Student: How does an antibody grip a site where greasy leucines lie among lysines, aspartates and exposed loop backbone? The target is a helix-turn-helix transcriptional regulator from Salmonella enterica, and the binder is an Fv.

Target: MHMNDDISCLFHSVSLELTSEKVALLIMSDYSKSWTIEELANNLLMSPSLFKKKMYNEVGSITTFINKLKLTEALRRLRTTNESVSKIATFLGYNSVSYFSKVFKKHLDLHPTDLRLKR

Starting design: VH: QVQLVQSGAEVKKPGSSVKVSCKASGGTSSIYIVSWVRQAPGQGLEYLGYIVPISGNANYNEKFKGRVTITADKSTSTAYMELSSLRSEDTAVYYCARRVIYPFSERSYILVWGQGTMVTVSS VL: DVVMTQSPLSLPVTLGQPASISCRSSQSLLDDDFPPSLNWFQQRPGQSPRRLIYKASNRASGVPDRFSGSGSGTDFTLKISRVEAEDVGVYYCMQSEFWPYTFGQGTKLEIK

Backbone model:
């Protein structure tokens, strides 16, 4: 359904107009990479100060936006594969499974292990 | 837009079991949670447990462990709560509630509730 | 289990006046960088419960802006800026930080 495609709602044309749409493509090209503000800004041919301003106006928190992108991919993998929670956390570039699980719970009000058979 | 329709009221004797159903009006490919909550007459709300139908995992309040079983049938979009070894204290309205997970949307916090099922346990 | 304690348990209010309901948890819901997993529900007479507030201060979709939530740690408050006749019912706080999730006893709001 249209409501399940939250990430796709960020893309409205081939020529991406929003800074956040361009960031989403960079994150999705390599989920495991730890991007700095400077790296993201440079890749988008912007000064860091202009980049921060645009992202704040579009999404508020850059960290929250990136986490939500990663959690969307986490949900997809939890639904469609048998990968362990630990493997998914590593793929998404989280430094620990416990931090990933905390981020997951806080944003989605659900533990990632709830999507895995315990028996 | 989605409606949850619960099975009808039941009158049960102590020591028996009851199974309450909760059917959603439509299916979804999204991940969702079905929770079960009860309310004794004139009293507050009490959380029994929840199920995540895509995995089949259910989590129970320890107060009810051993007596409550929560299951789901994805093909019919129906969740079930079964409570065994019934006592008079189990007389309550039993509610199901469903939440669909949307990572980028506040709609992830919308709860849709069933109408409630009165279960009366009397000798 | 985390015990949630509401006060008052009965709250008669004059139409158009503000109302305030307190909820205290036996265990801190504080987290470093995340809002508390504290919810408020409304149950009108004869109806199923309805979520009003999530994460302590966020209004659920369709909830009027006269409802607001605040607090952190162990102390939380639901406020209604101007009580309307449709606000009659019982209000419950619920923590969803620690399993099992637990409700307060409820606060019955009545028009005097």
């Amino acid at each position: 359904m249209h409501m399940n495609d939250d990430i796709s709602c960020l893309f409205h044309s081939v020529s991406l107009e929003l800074t956040s749409e361009k960031v989403a493509l960079l994150i999705m090209s390599d989920y495991s990479k730890s991007w700095t503000i400077e790296e993201l800004a440079n890749n988008l041919l912007m000064s860091p100060s202009l980049f921060k301003k645009k992202m704040y106006n579009e999404v508020g928190s850059i960290t929250t936006f990136i986490n939500k992108l990663k959690l969307t991919e986490a949900l997809r993998r939890l639904r469609t594969t048998n990968e362990s929670v630990s493997k998914i956390a590593t793929f998404l570039g989280y430094n620990s499974v416990s931090y990933f699980s905390k981020v997951f719970k806080k944003h989605l009000d659900l533990h990632p292990t709830d999507l895995r058979l315990k028996r | 837009q989605v409606q949850l329709v619960q099975s009808g009221a039941e009158v049960k004797k102590p020591g028996s079991s009851v199974k309450v159903s909760c059917k959603a009006s439509g299916g979804t490919s999204s991940i969702y949670i079905v929770s079960w909550v009860r309310q004794a007459p004139g009293q507050g709300l009490e959380y029994l447990g929840y199920i995540v139908p895509i995995s089949g995992n259910a989590n129970y309040n320890e107060k009810f462990k051993g007596r409550v079983t929560i299951t789901a049938d994805k093909s019919t979009s129906t969740a079930y709560m079964e409570l065994s070894s019934l006592r008079s204290e189990d007389t309550a309205v039993y509610y199901c509630a469903r939440r669909v997970i949307y990572p980028f949307s506040e709609r992830s916090y919308i709860l849709v509730w069933g109408q409630g099922t009165m279960v009366t346990v009397s000798s | 289990d985390v015990v949630m304690t509401q006060s008052p348990l009965s709250l008669p209010v004059t139409l158009g006046q503000p109302a305030s309901i307190s909820c205290r948890s036996s265990q801190s819901l504080l987290d470093d960088d995340f809002p508390p997993s504290l919810n408020w529900f409304q149950q009108r007479p004869g109806q199923s419960p309805r979520r009003l507030i999530y994460k302590a201060s966020n209004r659920a979709s369709g909830v009027p802006d006269r409802f607001s939530g605040s607090g952190s740690g162990t102390d939380f408050t639901l406020k209604i800026s101007r009580v309307e006749a449709e606000d009659v019912g019982v209000y419950y706080c619920m923590q969803s930080e620690f399993w099992p999730y637990t409700f307060g006893q409820g606060t019955k709001l009545e028009i005097k």

Tutor: It has to cover the nonpolar surface while giving partners to the polar groups it takes out of water. Every structure and binding outcome here is a model's prediction, not a measurement. Numbering is sequential along each chain and follows no antibody scheme. Binder residues carry VH or VL, and all others are the target's.

Student: The first round is VH Y102D, in CDR-H3, where the tyrosine only grazes the target's Asp6. Is the variant predicted to be a stronger binder?

Tutor: Yes, stronger, and it becomes the working design. The aspartate merely brushes Leu108, but VH Tyr50, VH Val52 and VH Ile101 all gain contact with Leu110. Shedding a bulky, little-used ring may let the neighbouring side chains settle closer.

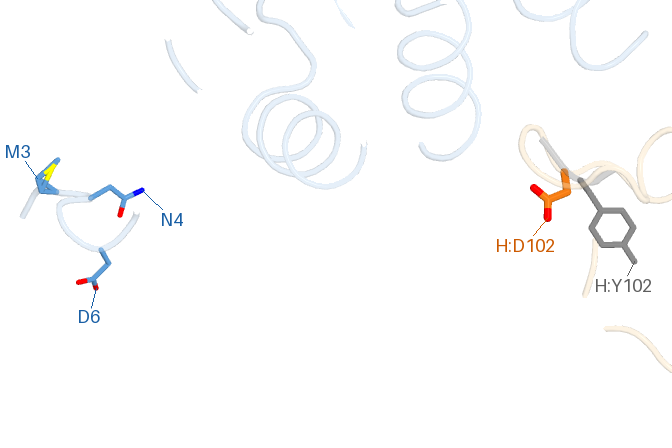
VH Y102D near target Met3, Asn4 and Asp6, with the old side chain gray, the new one orange and target residues blue. Here and below, any dashes link polar atoms that lie close in one sampled model; the text follows the consensus of the predictions, so the two can differ.

Student: VL Phe34, in CDR-L1, lies against Lys102, Val103 and Lys106. True or false: VL F34P weakens predicted binding.

Tutor: False; it barely shifts, and the phenylalanine stays. Proline meets Lys106 and His107, and VL Ser37 gains a hydrogen bond to Asp109, while CDR-H2 loses some packing on Leu110 and Asp114. The gains and losses plausibly cancel.

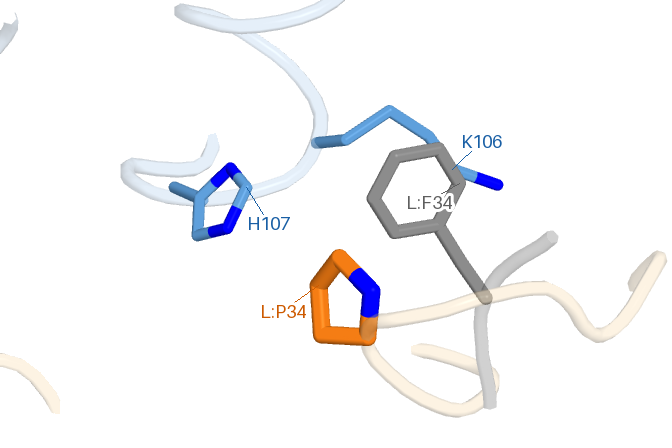
VL F34P beside target Lys106 and His107, with the old binder laid onto the new pose.

Student: VH Asn57, in CDR-H2, hydrogen-bonds to the Thr113 backbone and rests on Asp114. How does modelled binding shift, if at all, with VH N57T?

Tutor: It hardly moves, so the substitution is not kept. Threonine still rests on Asp114 and bonds to the Arg116 backbone instead, apparently an even trade along the same target loop.

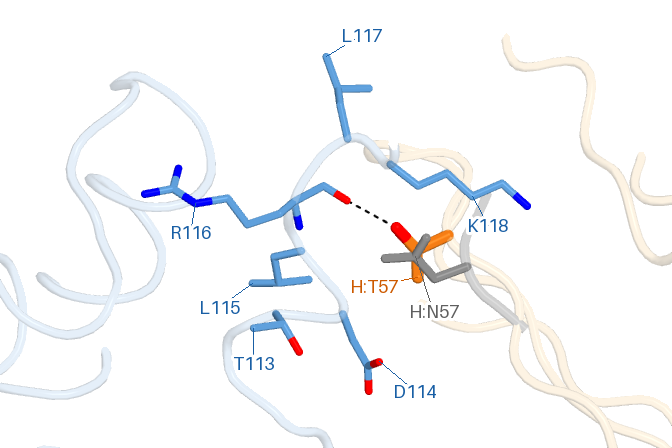
VH N57T beside the target loop from Thr113 to Lys118.

Student: VH Ile31, in CDR-H1, touches Leu75 and Arg79. Should VH I31V be avoided?

Tutor: Not necessarily; it is predicted to be neutral, though it isn't adopted. The shorter valine keeps Arg79 and loses Leu75, which suggests that isoleucine's contact with that leucine is worth little.

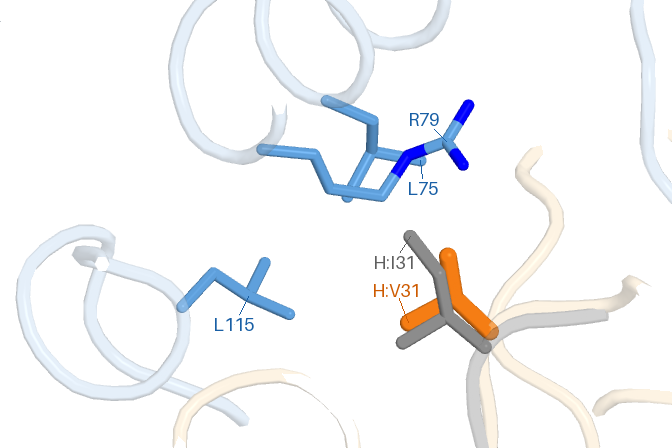
VH I31V with target Leu75, Arg79 and Leu115.

Student: Nearby, VH Ile33 sits against Leu110. Does VH I33A help or hurt?

Tutor: It hurts predicted binding badly and is dropped. Alanine scarcely reaches Leu110. VH Ile101 also loses Leu75, VH Asn57 loses its packing on Asp114, and VH Arg99 rearranges along His107 to Asp109. The isoleucine's bulk probably both covers Leu110 and braces the surrounding loops.

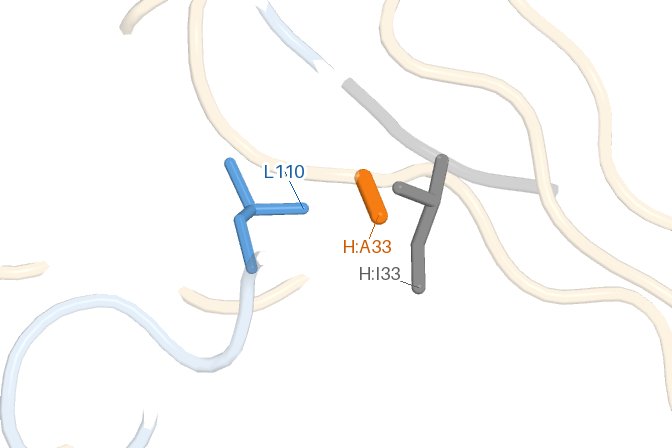
VH I33A with target Leu110.

Student: VH Val52, in CDR-H2, contacts Leu110 and Asp114. Is the VH V52I variant a stronger binder than the working design?

Tutor: No, it is computed to be equivalent, and valine remains. Isoleucine touches the same residues, so the extra carbon seems to fit without adding anything useful.

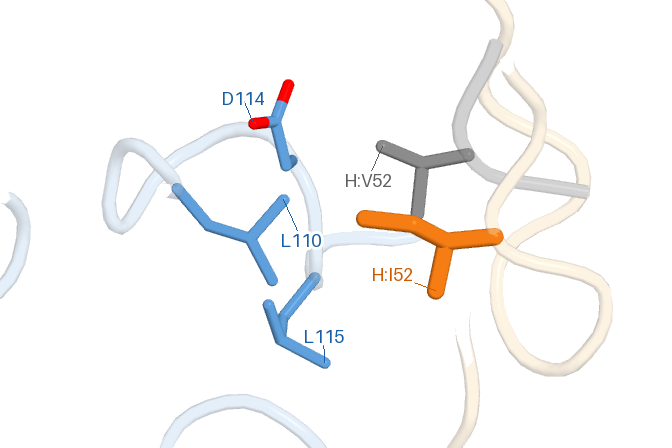
VH V52I with target Leu110, Asp114 and Leu115.

Student: Back to VH Ile31, against Leu75 and Arg79. True or false: VH I31L makes a weaker binder.

Tutor: False, predicted binding strengthens, and leucine joins the working design. It has the same partners, and VH Ile54 actually loses contact with Arg79, so the contacts don't explain the gain. Isoleucine and valine both branch next to the backbone, and perhaps leucine's more distant branch fits this helix surface better.

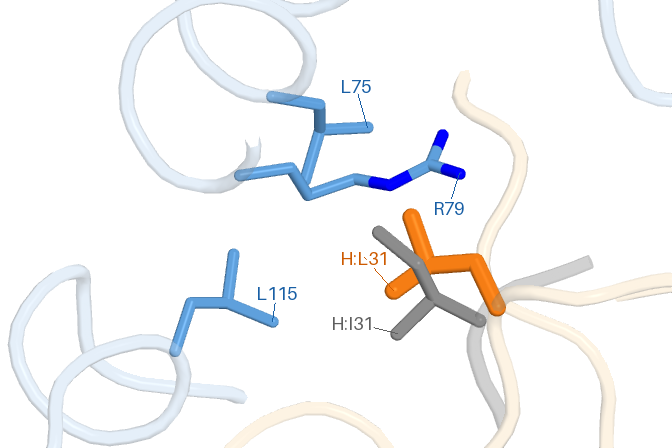
VH I31L with target Leu75, Arg79 and Leu115.

Student: Its neighbour VH Ser30 hydrogen-bonds to Arg79. Can you tell me how binding shifts, if at all, with VH S30D?

Tutor: The prediction stays about level, and serine is retained. Aspartate makes a salt bridge with Arg79, while VH Val52 loses contact with Asp114. A charge pair often only repays the cost of shedding water, which may be the case here.

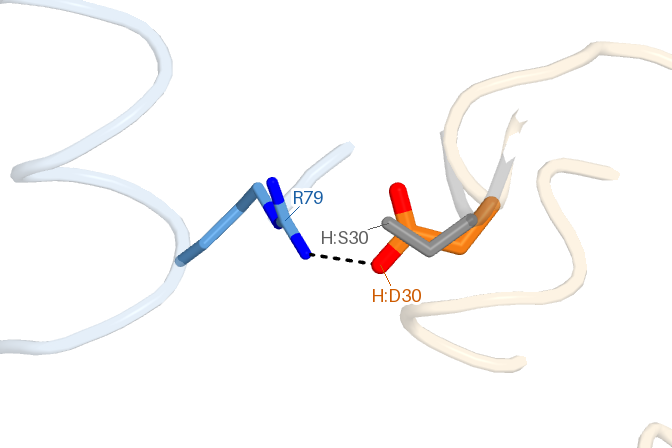
VH S30D with target Arg79.

Student: VH Arg99, in CDR-H3, hydrogen-bonds to the backbone of Leu108 and Asp109. Should VH R99M be avoided?

Tutor: Yes, predicted binding drops, so arginine stays. Methionine leans on Asp109 but cannot donate those hydrogen bonds. VL Tyr101 also loses its bond to the Asp109 backbone, although VH Ile33 picks up packing on Leu110. This stretch of backbone seems to need a polar partner.

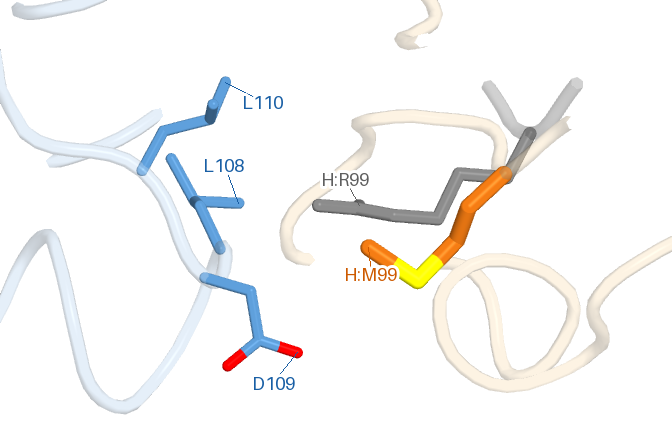
VH R99M with target Leu108, Asp109 and Leu110.

Student: VH Tyr50, in CDR-H2, lies against Leu110 and Asp114 and hydrogen-bonds to the latter. VH Arg107, in CDR-H3, has no lasting target contact. Does VH Y50N/R107G help or hurt?

Tutor: It helps predicted binding, and both substitutions enter the working design. Neither new residue holds a contact with the target, while VH Val52 loses Leu110 and VH Ser55 loses Arg116, so the contacts offer no explanation. Less crowding, a freer loop or less positive charge near a lysine-rich site might contribute, but neither substitution can be credited alone.

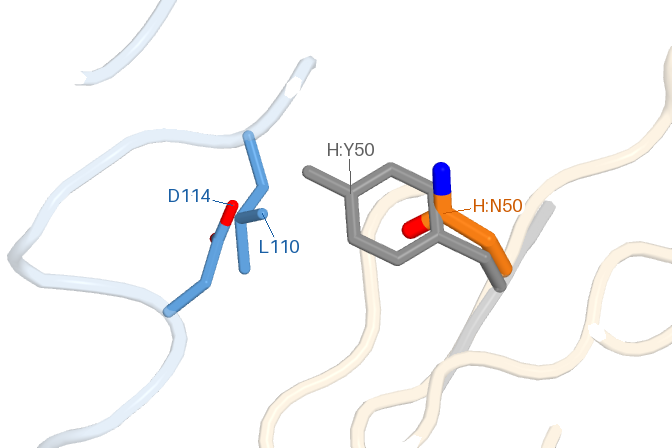
VH Y50N with target Leu110 and Asp114.

Student: VH Asn57 now bonds to the backbone of Thr113, Asp114 and Arg116, and rests against Asp114 and Lys118. Does VH N57S give a stronger binder?

Tutor: No, an equivalent one in the model, and asparagine stays. Serine keeps only the packing on Asp114. Those backbone bonds seem to add little, perhaps because water replaces them easily.

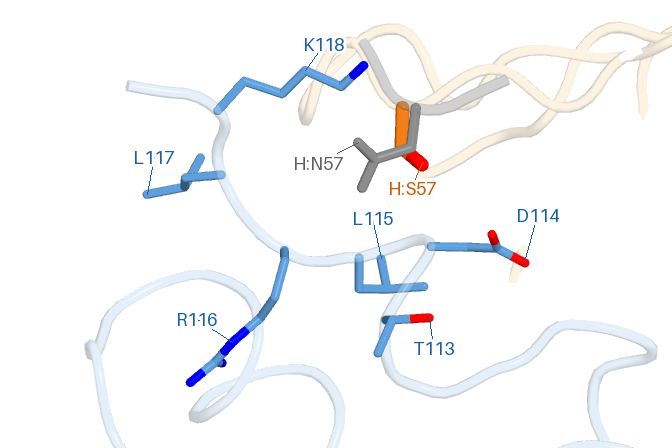
VH N57S beside target residues Thr113 to Lys118.

Student: VL Asp31, in CDR-L1, forms a salt bridge with Lys102 and touches Lys106. True or false: VL D31W weakens binding.

Tutor: False; computed binding scarcely changes, and the working design keeps aspartate. Tryptophan spreads over the target's Tyr99, Lys102 and Lys106, and VL Glu97 takes up the salt bridge to Lys102. Nearby hydrogen bonds are both made and broken, so this patch appears to accept alternative arrangements.

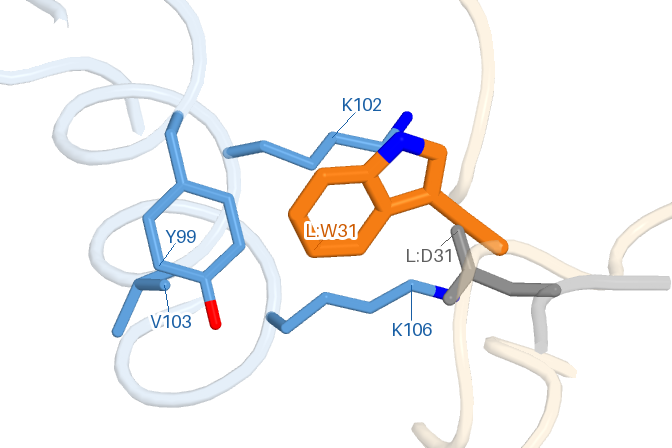
VL D31W with target Tyr99, Lys102, Val103 and Lys106.

Student: VH Pro103, in CDR-H3, nestles among Lys68, Leu71, Leu75 and Leu108. Which way, if any, does binding move with VH P103E?

Tutor: Steeply downward in the prediction, so proline stays. Glutamate only skims Lys68, Thr72 and Leu108. A charge is probably unwelcome among these leucines even with a lysine nearby, and the loop may also miss proline's rigidity.

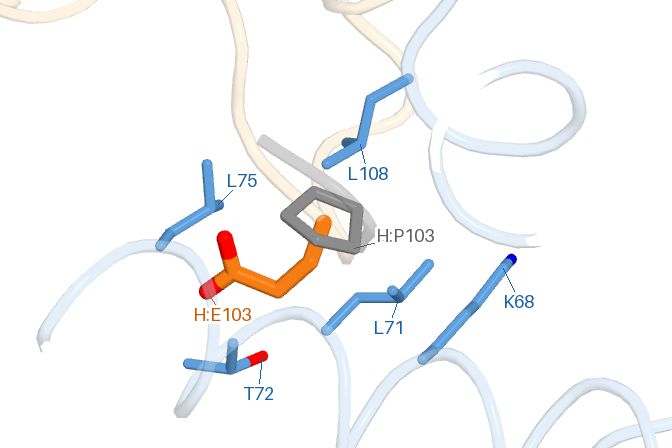
VH P103E with target Lys68, Leu71, Thr72, Leu75 and Leu108.

Student: VH Asn57 bonds to the backbone of Thr113, Asp114 and Arg116. VH Arg99 bonds to that of Leu108 and Asp109, and now also pairs with the Asp109 charge. Should VH N57S/R99Y be avoided?

Tutor: Yes, expected binding falls, and the pair is discarded. Serine touches and hydrogen-bonds to Asp114, but tyrosine makes only glancing contact from His107 to Asp109, and VH Tyr109 loses its bond to the His107 backbone. Since VH N57S alone is neutral, replacing the arginine is the likely cause, in line with the methionine round.

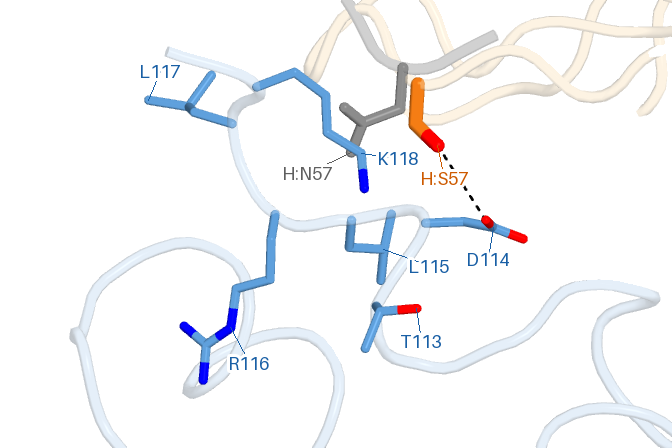
VH N57S in the paired variant, beside target residues Thr113 to Lys118.

Student: VH Val52 touches Asp114, and VH Pro103 sits against Lys68, Leu71, Leu75 and Leu108. Does VH V52Y/P103Y help or hurt?

Tutor: It hurts severely in the prediction, and neither is kept. The model finds no reliable placement for the binder, so new contacts cannot be described. The large rings may not fit, but this round cannot divide the blame between them.

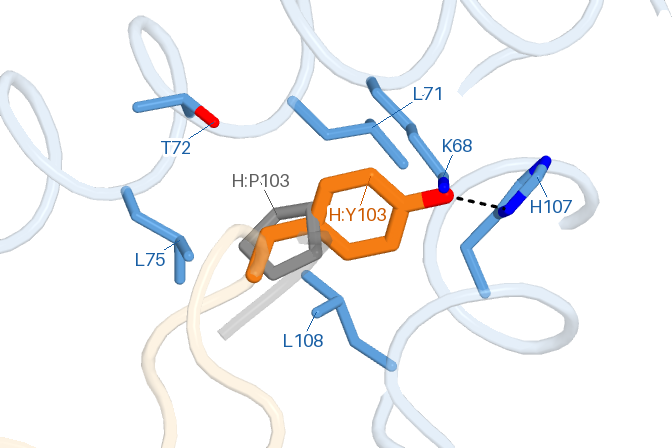
VH P103Y with target Lys68, Leu71, Thr72, Leu75, His107 and Leu108.

Student: Which design is best overall?

Tutor: The one carrying VH I31L/Y50N/Y102D/R107G, with VL unchanged. It is predicted to bind far better than the start, through a confidently modelled interface.

Final design: VH: QVQLVQSGAEVKKPGSSVKVSCKASGGTSSLYIVSWVRQAPGQGLEYLGNIVPISGNANYNEKFKGRVTITADKSTSTAYMELSSLRSEDTAVYYCARRVIDPFSEGSYILVWGQGTMVTVSS VL: DVVMTQSPLSLPVTLGQPASISCRSSQSLLDDDFPPSLNWFQQRPGQSPRRLIYKASNRASGVPDRFSGSGSGTDFTLKISRVEAEDVGVYYCMQSEFWPYTFGQGTKLEIK

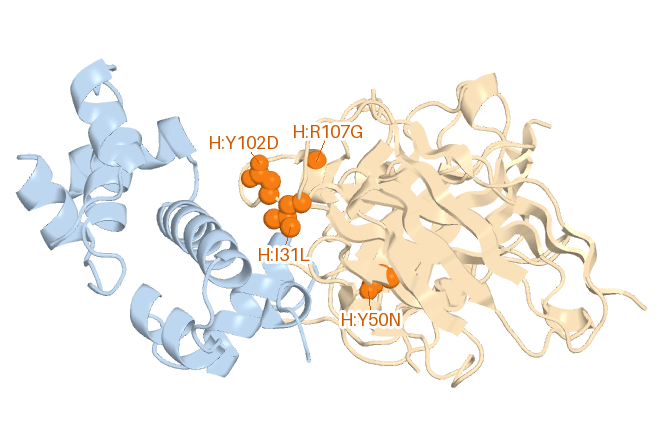
The final complex, with the target pale blue, the binder pale orange and side chains that differ from the start as orange spheres.

Student: So what does this target want from a binder?

Tutor: The predictions favor nonpolar cover for its leucine-rich surface: VH Pro103 among Leu71, Leu75 and Leu108, leucine at VH 31, and isoleucine's bulk at VH 33. VH Ile101 and VH Phe104 extend that cover, though no round tests them. For the backbone at Leu108 and Asp109, they favor the long, positive hydrogen-bond donor VH Arg99.

They also prefer aspartate to tyrosine at VH 102, and VH Asn50 with VH Gly107 as a pair. VH 30, VH 57, VL 31 and VL 34 tolerate the alternatives tried, without gain. They warn against shrinking VH Ile33 to alanine, putting glutamate at VH 103, giving VH 99 a neutral side chain such as methionine or tyrosine, and placing tyrosines at VH 52 and VH 103 together.